# Nanobody mutations against a Vibrio LysR-type protein

The target is an HTH LysR-type domain-containing protein from Vibrio, possibly a single domain of it.

Target sequence: MKSLKLFTTVVELGSFTAAANALELPRANVSRRINDLEKSLNINLFFRTTRSLSVTKSGELYYNELLKTLIALEGL

Starting nanobody, numbered sequentially along the chain: QVQLQESGGGLVEAGGSLRLSCLGSGLTEPPSLRGWFRQAPGKEREFVASISHALGSTNYADSVKGRFTISRDNAKNTVYLQMSSLKPEDTAVYYCAGTDSDFRVVWGQGTQVTVSS

Co-folded model of the target and the binder:
């Protein structure tokens, strides 16, 4: 759940720094936990460049399925 | 606490249209994810549509693609489901669902949609 909150906040705010500020976490913490999430999924969720952050197609698909996934987990 | 309230259900003839609304309240921040689910008598609850806050992208069940459109009005904290070309098999209680800031799922009370042939 907390890694999902980090992920959605980064998507919504468009930067790791903005997400870190909004969640009151160190930027390095946010970056590490997103990297760990990507490793656990075996999916790159973001393109990372020196000038921009954007969501990969896989990241967009993952984000769009989150509500269905969360509801499915309640059924367990 | 996010609270969700559906409205706009009713009785409509096959081929007709309805617009459902889902008003969110009880938070200073809107829920980040919203969607519609439906349940017909004696059947499992099924996904209908969802909309992502940041990406503006939508997702639809195959059974409603091309007939239903999900949208939102951020100023009113409201998500809409425009239903067109309605069929008797669309008859169900329609539920709005969303997440709070802790990713707990929040459900509305549901609104009945009945499509007569």
């Amino acid at each position: 759940m907390k890694s999902l909150k980090l992920f959605t906040t980064v998507v919504e705010l468009g930067s790791f720094t903005a997400a870190a500020n909004a969640l009151e976490l160190p930027r390095a913490n946010v970056s590490r936990r997103i990297n760990d999430l990507e490793k656990s999924l075996n999916i790159n969720l973001f393109f990372r460049t020196t000038r921009s952050l954007s969501v990969t197609k896989s990241g967009e698909l993952y984000y769009n399925e989150l509500l269905k996934t969360l509801i499915a987990l309640e059924g367990l | 606490q996010v609270q969700l309230q559906e409205s706009g259900g009713g009785l409509v003839e096959a081929g007709g249209s309805l617009r459902l609304s889902c008003l969110g309240s009880g938070l200073t921040e809107p829920p980040s994810l919203r969607g519609w689910f439906r349940q017909a008598p004696g059947k499992e609850r099924e996904f209908v549509a969802s909309i992502s806050h940041a990406l503006g992208s939508t997702n639809y069940a195959d059974s409603v693609k091309g007939r239903f459109t999900i949208s939102r009005d951020n100023a009113k904290n409201t998500v809409y489901l425009q239903m067109s070309s309605l069929k008797p098999e669309d008859t169900a209680v329609y539920y709005c669902a969303g997440t709070d800031s802790d990713f707990r799922v929040v459900w509305g009370q549901g609104t009945q949609v009945t499509v007569s042939s």

All structures and outcomes described here are computational predictions, assessed at the binding interface rather than measured.

Design 1. L33Y+T99V alters CDR1 and CDR3 of the starting nanobody, which has no reliably modelled position on the target and so no contacts to assign to Leu33 or Thr99. Our model estimates that the pair greatly boosts binding. Tyr33 lies against target Asn64, Leu67 and Ile71, and Val99 against target Leu67, Leu70 and Ile71. Valine resembles threonine in shape but has a methyl in place of the hydroxyl, which probably suits this nonpolar helix face, although the credit cannot be divided between the mutations. This design becomes the reference, the best so far and the basis for further mutations.

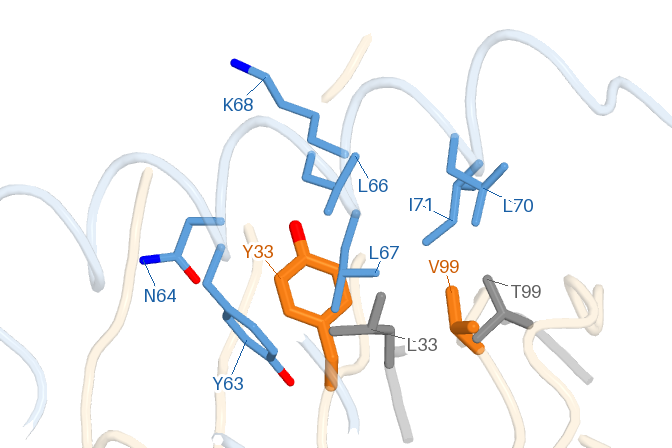
L33Y+T99V near target Asn64, Leu67, Leu70 and Ile71, with old side chains in gray, new ones in orange and target residues in blue. Each close-up shows one of several predicted models, with close polar atoms joined by dashes; the description keeps to bonds found in a majority of the models.

Design 2. Y33L+V99A shrinks both of those side chains, which share contacts with target Leu67 and Ile71. Predicted binding to the target after the change is sharply reduced. The model no longer places the nanobody with confidence, so no new contacts can be read. Alanine may be too short to cover the nonpolar patch that Val99 occupies, but its effect is not separated from the return to Leu33. The reference stands.

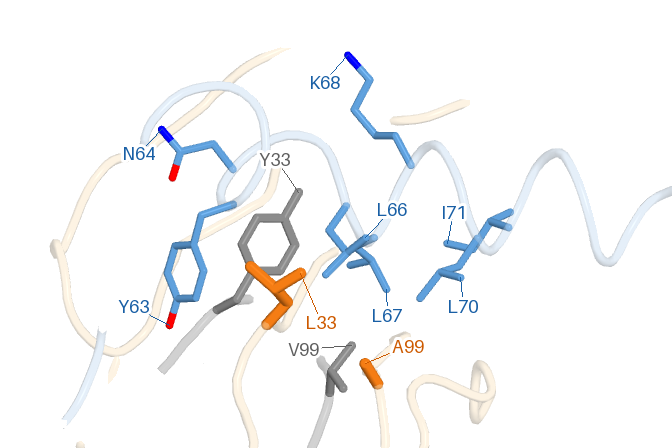
Y33L+V99A beside target Asn64, Leu67, Leu70 and Ile71.

Design 3. S52D+V99L replaces CDR2 Ser52, which grazes target Tyr63 and Asn64, and Val99, which meets target Leu67, Leu70 and Ile71. Per the model, binding moves steeply downward relative to the reference, and no dependable complex emerges. Leucine is nonpolar but longer and differently branched than valine, so it may not fit the same space. Aspartate could also be costly, as it brings a charge to a partly enclosed position. Neither mutation is kept.

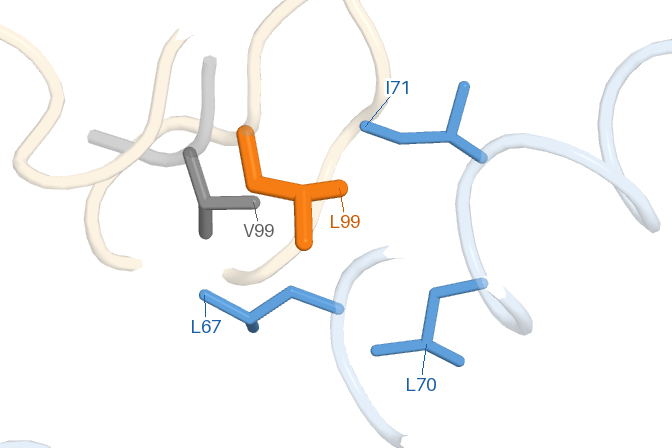
V99L with target Leu67, Leu70 and Ile71.

Design 4. A54H+V105S changes CDR2 Ala54, which rests on target Val11 and Glu12, and CDR3 Val105, which rests on target Leu70, Ile71 and Glu74. Modelled binding deteriorates severely, and the nanobody's placement becomes uncertain. Histidine may crowd a spot that holds only a methyl group, while serine offers a hydroxyl to a largely hydrophobic surface. Either could account for the loss, and the reference is unchanged.

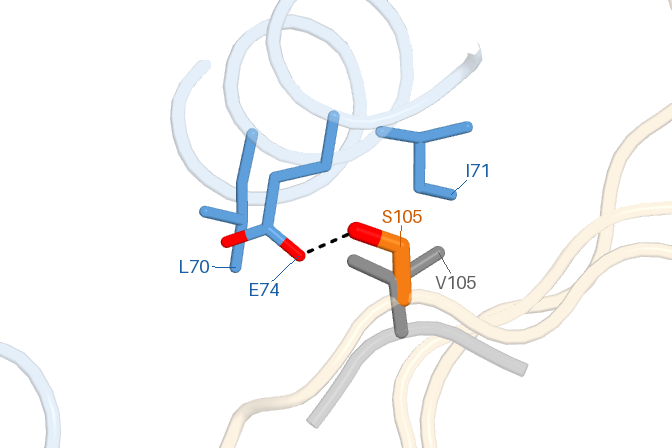
V105S with target Leu70, Ile71 and Glu74.

Design 5. Y33K+F103Y replaces Tyr33, in contact with target Asn64, Leu67 and Ile71, and CDR3 Phe103, which sits among target Met1, Leu4, Lys5, Thr8 and Leu70. Our model estimates that the pair greatly diminishes binding, and it finds no trustworthy arrangement of the two chains. Lysine puts a charge beside nonpolar residues, and the added hydroxyl at position 103 may lack room or a hydrogen-bond partner. The result does not show that this hydroxyl alone is harmful. Both mutations are dropped.

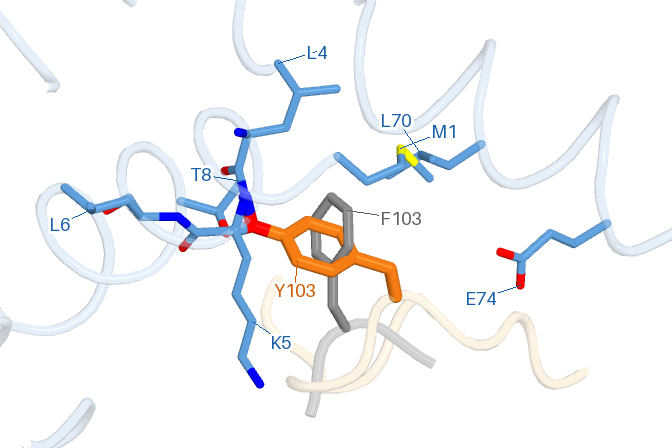
F103Y among target Met1, Leu4, Lys5, Thr8 and Leu70.

Design 6. S32K+N59W enlarges CDR1 Ser32, which touches target Glu12, and CDR2 Asn59, which only brushes target Asn64. Predicted binding after the change is reduced. Lys32 forms a salt bridge with target Glu12, and Trp59 contacts target Glu60 and Asn64. Binder Tyr33 and Ser50 gain hydrogen bonds to target Asn64, and Tyr33 also reaches target Lys68, but binder Phe103 loses target Leu4. The bulkier residues may shift the nanobody and loosen the seating of Phe103, though the contacts alone do not explain the decline. The reference stays in place.

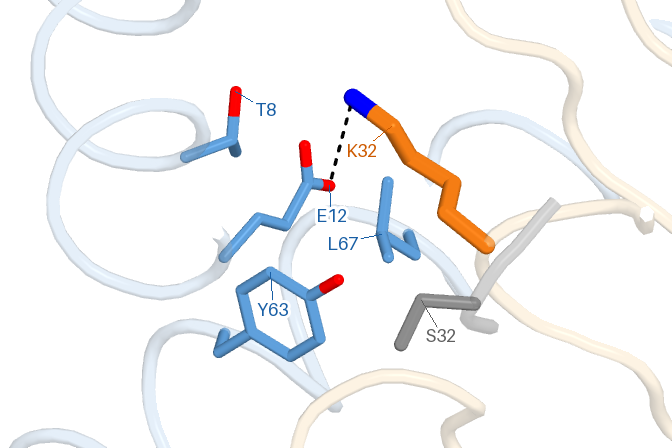
S32K near target Thr8, Glu12, Tyr63 and Leu67.

Design 7. N59Q+S101R lengthens Asn59, at the fringe of target Asn64, and CDR3 Ser101, at the fringe of target Lys5. Per the model, binding moves upward relative to the reference. Gln59 makes fuller contact with target Asn64, Arg101 lightly touches target Lys5, Glu12 and Leu13, and binder Asp102 gains a salt bridge with target Lys5. Glutamine's extra methylene plausibly closes a gap, and arginine brings positive charge toward target Glu12, although the two form no salt bridge here. The pair is carried forward as the new reference.

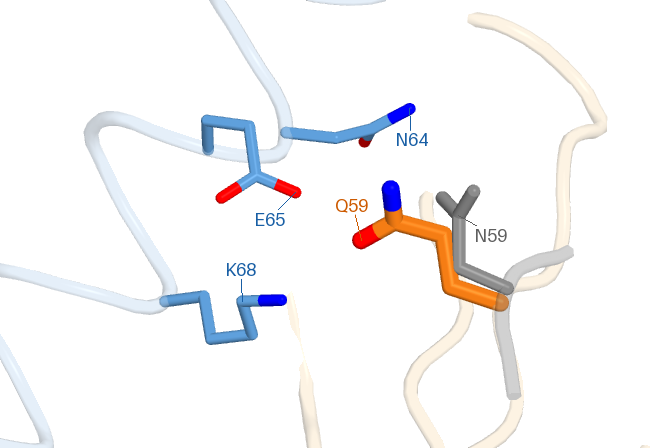
N59Q beside target Asn64, Glu65 and Lys68.

Design 8. S32H+V105K replaces Ser32, next to target Glu12, and Val105, next to target Leu70, Ile71 and Glu74. Computed binding deteriorates markedly. His32 still touches target Glu12, but Lys105 retains only target Ile71 and makes no salt bridge with target Glu74. Elsewhere, binder Tyr33 gains target Lys68 and binder Leu55 loses target Val55. A flexible, charged chain probably covers the helix less well than compact valine, and histidine's bulk may add to the cost. The reference is retained.

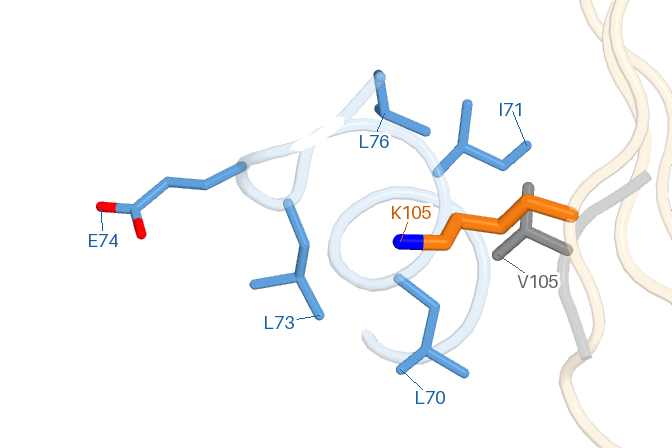
V105K with target Leu70, Ile71 and Glu74.

Design 9. S32H+R101D changes Ser32, which contacts target Glu12, and Arg101, which skims target Lys5, Glu12 and Leu13. Our model estimates that the pair greatly diminishes binding, leaving the geometry of the complex unresolved. Aspartate reverses the charge near target Glu12 and may be repelled by it. Histidine at position 32 is common to this design and the previous one, so it is also suspect. Neither mutation is adopted.

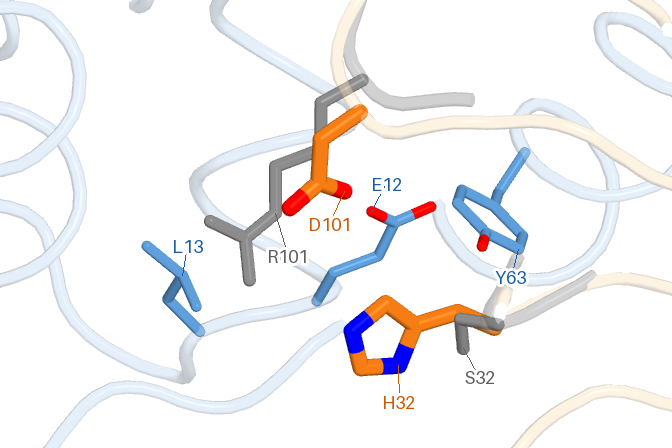
S32H+R101D laid onto the earlier design's pose, near target Glu12, Leu13 and Tyr63.

Design 10. P31L+Y33L alters two CDR1 residues: Pro31, which has no persistent target contact, and Tyr33, which lies against target Asn64, Leu67 and Ile71. Predicted binding after the change is improved. Leu31 likewise makes no lasting contact, while Leu33 meets target Leu67 and Lys68. Binder Ser32 trades its packing against target Glu12 for a hydrogen bond, Arg101 forms a salt bridge with that same glutamate, and framework Phe37 reaches target Ala72. Binder Ala54 loses target Val11, and binder Leu55 loses target Val55. Removing proline's backbone constraint and tyrosine's bulk may let the loop settle differently. Leu33 is evidently acceptable in this setting, which suggests that position 99 mattered more in designs 1 and 2. This design becomes the reference.

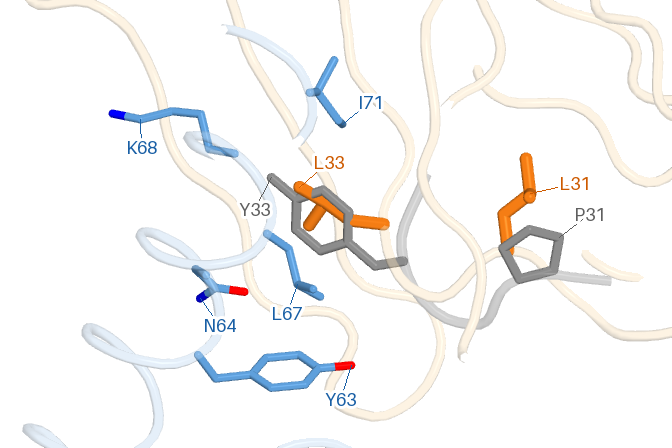
P31L+Y33L near target Asn64, Leu67, Lys68 and Ile71.

Design 11. Q59N+R101S restores the starting residues in place of Gln59, which contacts target Asn64, and Arg101, which is salt-bridged to target Glu12. Per the model, binding moves far downward relative to the reference. Asn59 hydrogen-bonds to target Glu65 and binder Ser57 to target Glu60, but Ser101 only grazes target Lys5 and Glu12. The new hydrogen bonds apparently cannot replace the lost salt bridge and packing. This agrees with design 7, though again the two positions change together. Gln59 and Arg101 are kept.

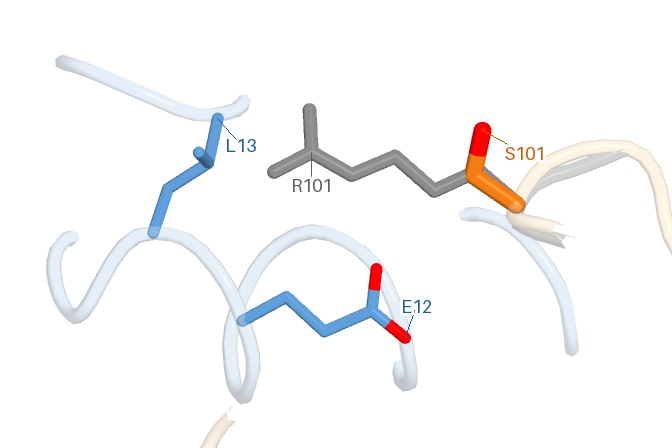
R101S beside target Glu12 and Leu13.

Design 12. S32R+L33R replaces Ser32, hydrogen-bonded to target Glu12, and Leu33, in contact with target Leu67 and Lys68. Modelled binding deteriorates severely, with no credible docking of the nanobody. Arg32 could in principle pair with target Glu12, but it may be too large, and binder Arg101 already fills that role. Arg33 would bring positive charge up against a leucine and a lysine of the target. The reference does not change.

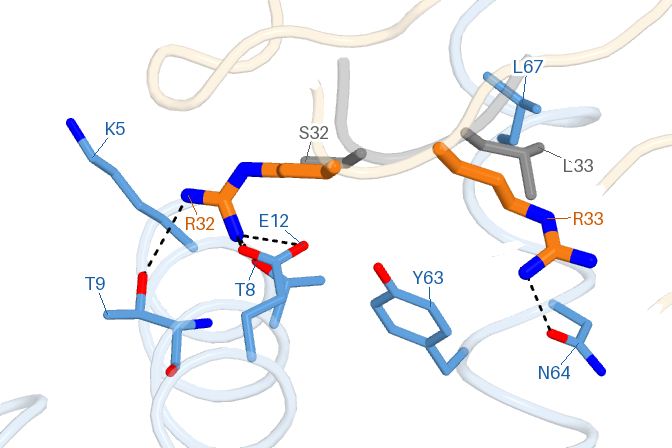
S32R+L33R near target Glu12, Tyr63, Asn64 and Leu67.

Design 13. S52L+V105L enlarges Ser52, in marginal contact with target Tyr63 and Asn64, and Val105, which lies against target Ile71 and Glu74. Our model estimates that the pair greatly diminishes binding, and it cannot settle on an orientation. Both leucines add nonpolar surface, so a poor steric fit at one or both positions is a plausible cause. The mutations are discarded.

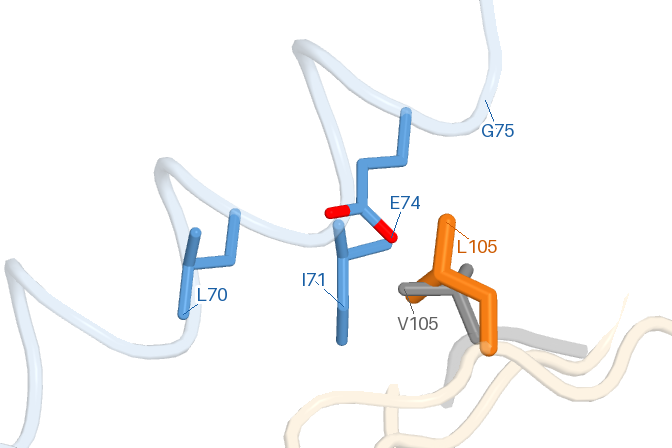
V105L with target Leu70, Ile71, Glu74 and Gly75.

Design 14. S32E+S52G removes the Ser32 hydroxyl that bonds to target Glu12 and the Ser52 side chain that borders target Tyr63 and Asn64. Predicted binding after the change is sharply reduced, and the modelled complex is too uncertain to yield contacts. Glu32 would face a like charge on the target, while glycine may make CDR2 too flexible. Both serines remain in the reference.

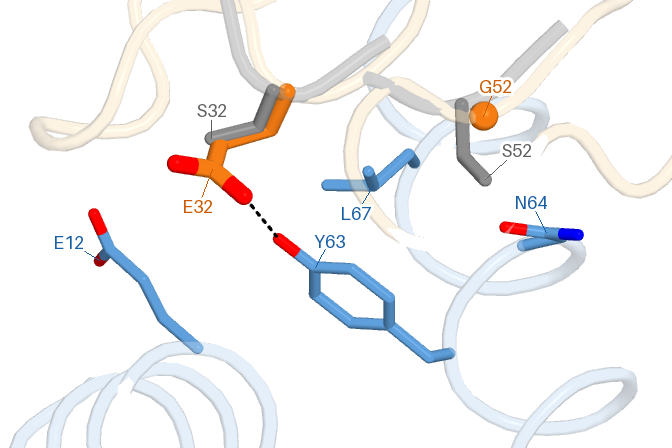
S32E+S52G near target Glu12, Tyr63, Asn64 and Leu67.

Design 15. F103E+V105D places acids at Phe103, surrounded by target Met1, Leu4, Lys5, Thr8 and Leu70, and at Val105, adjoining target Ile71 and Glu74. Per the model, binding moves steeply downward relative to the reference, and no well-defined interface remains. The likely costs are lost hydrophobic contact, the burial of carboxylates, and repulsion between Asp105 and target Glu74. Neither mutation is carried forward.

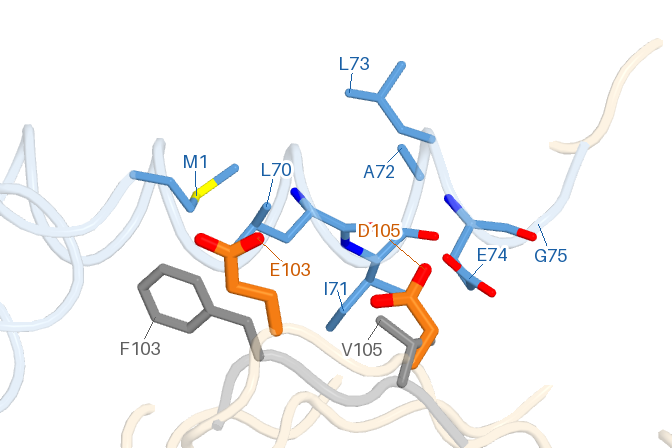
F103E+V105D laid onto the earlier design's pose, near target Met1, Leu70, Ile71 and Glu74.

Design 16. L33N+G98S changes Leu33, which rests on target Leu67 and Lys68, and CDR3 Gly98, which just reaches target Ile71. Computed binding deteriorates greatly, and the nanobody again lacks a reliable placement. Asparagine is close to leucine in size but polar, so it probably suits target Leu67 poorly. Serine adds a side chain where there may be no room for one. The reference stands.

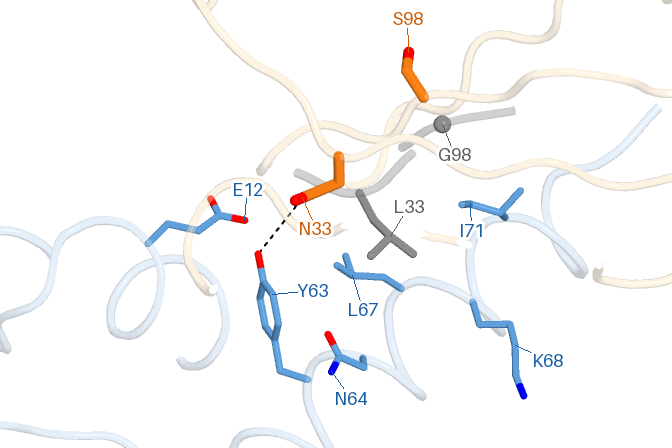
L33N+G98S near target Asn64, Leu67, Lys68 and Ile71.

Design 10 is the best overall. It differs from the start by P31L+N59Q+T99V+S101R, with position 33 back at its original leucine. Its interface is modelled with confidence, and its predicted binding is far better than that of the starting nanobody.

Final sequence: QVQLQESGGGLVEAGGSLRLSCLGSGLTEPLSLRGWFRQAPGKEREFVASISHALGSTQYADSVKGRFTISRDNAKNTVYLQMSSLKPEDTAVYYCAGVDRDFRVVWGQGTQVTVSS

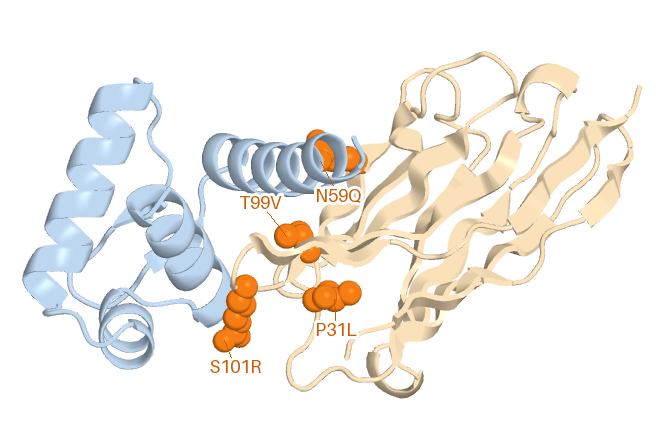
The whole final complex, with the target in pale blue, the binder in pale orange and the side chains that differ from the start as orange spheres.

The predictions favor a binder that covers the target's nonpolar Leu67, Leu70 and Ile71 with closely fitted hydrophobic side chains. On the binder, these are valines at 99 and 105, leucine or tyrosine at 33, and Phe103, which spans from target Leu70 to Met1, Leu4, Lys5 and Thr8. Framework Phe37, Phe47 and Trp107 extend the coverage along the helix from target Lys68 to Gly75.

Around this core, the predictions favor complementary polar groups. Target Glu12 takes a hydrogen bond from a small Ser32 and a salt bridge from Arg101, while target Lys5 pairs with Asp102. Target Asn64 is met by binder Ser57 and Gln59, and binder Ala54 and Leu55 lie against the target's Glu12 and its Val11, Glu60 and Tyr63, respectively.

The predictions disfavor charged or small polar residues on the hydrophobic patch, acids facing target Glu12, bulky residues at binder position 32, and replacement of Ser52 or either CDR3 valine, even with leucine. Because every design changes two residues, these preferences are inferred from pairs. Taken together, they favor fit over simply adding bulk, salt bridges or hydrogen bonds.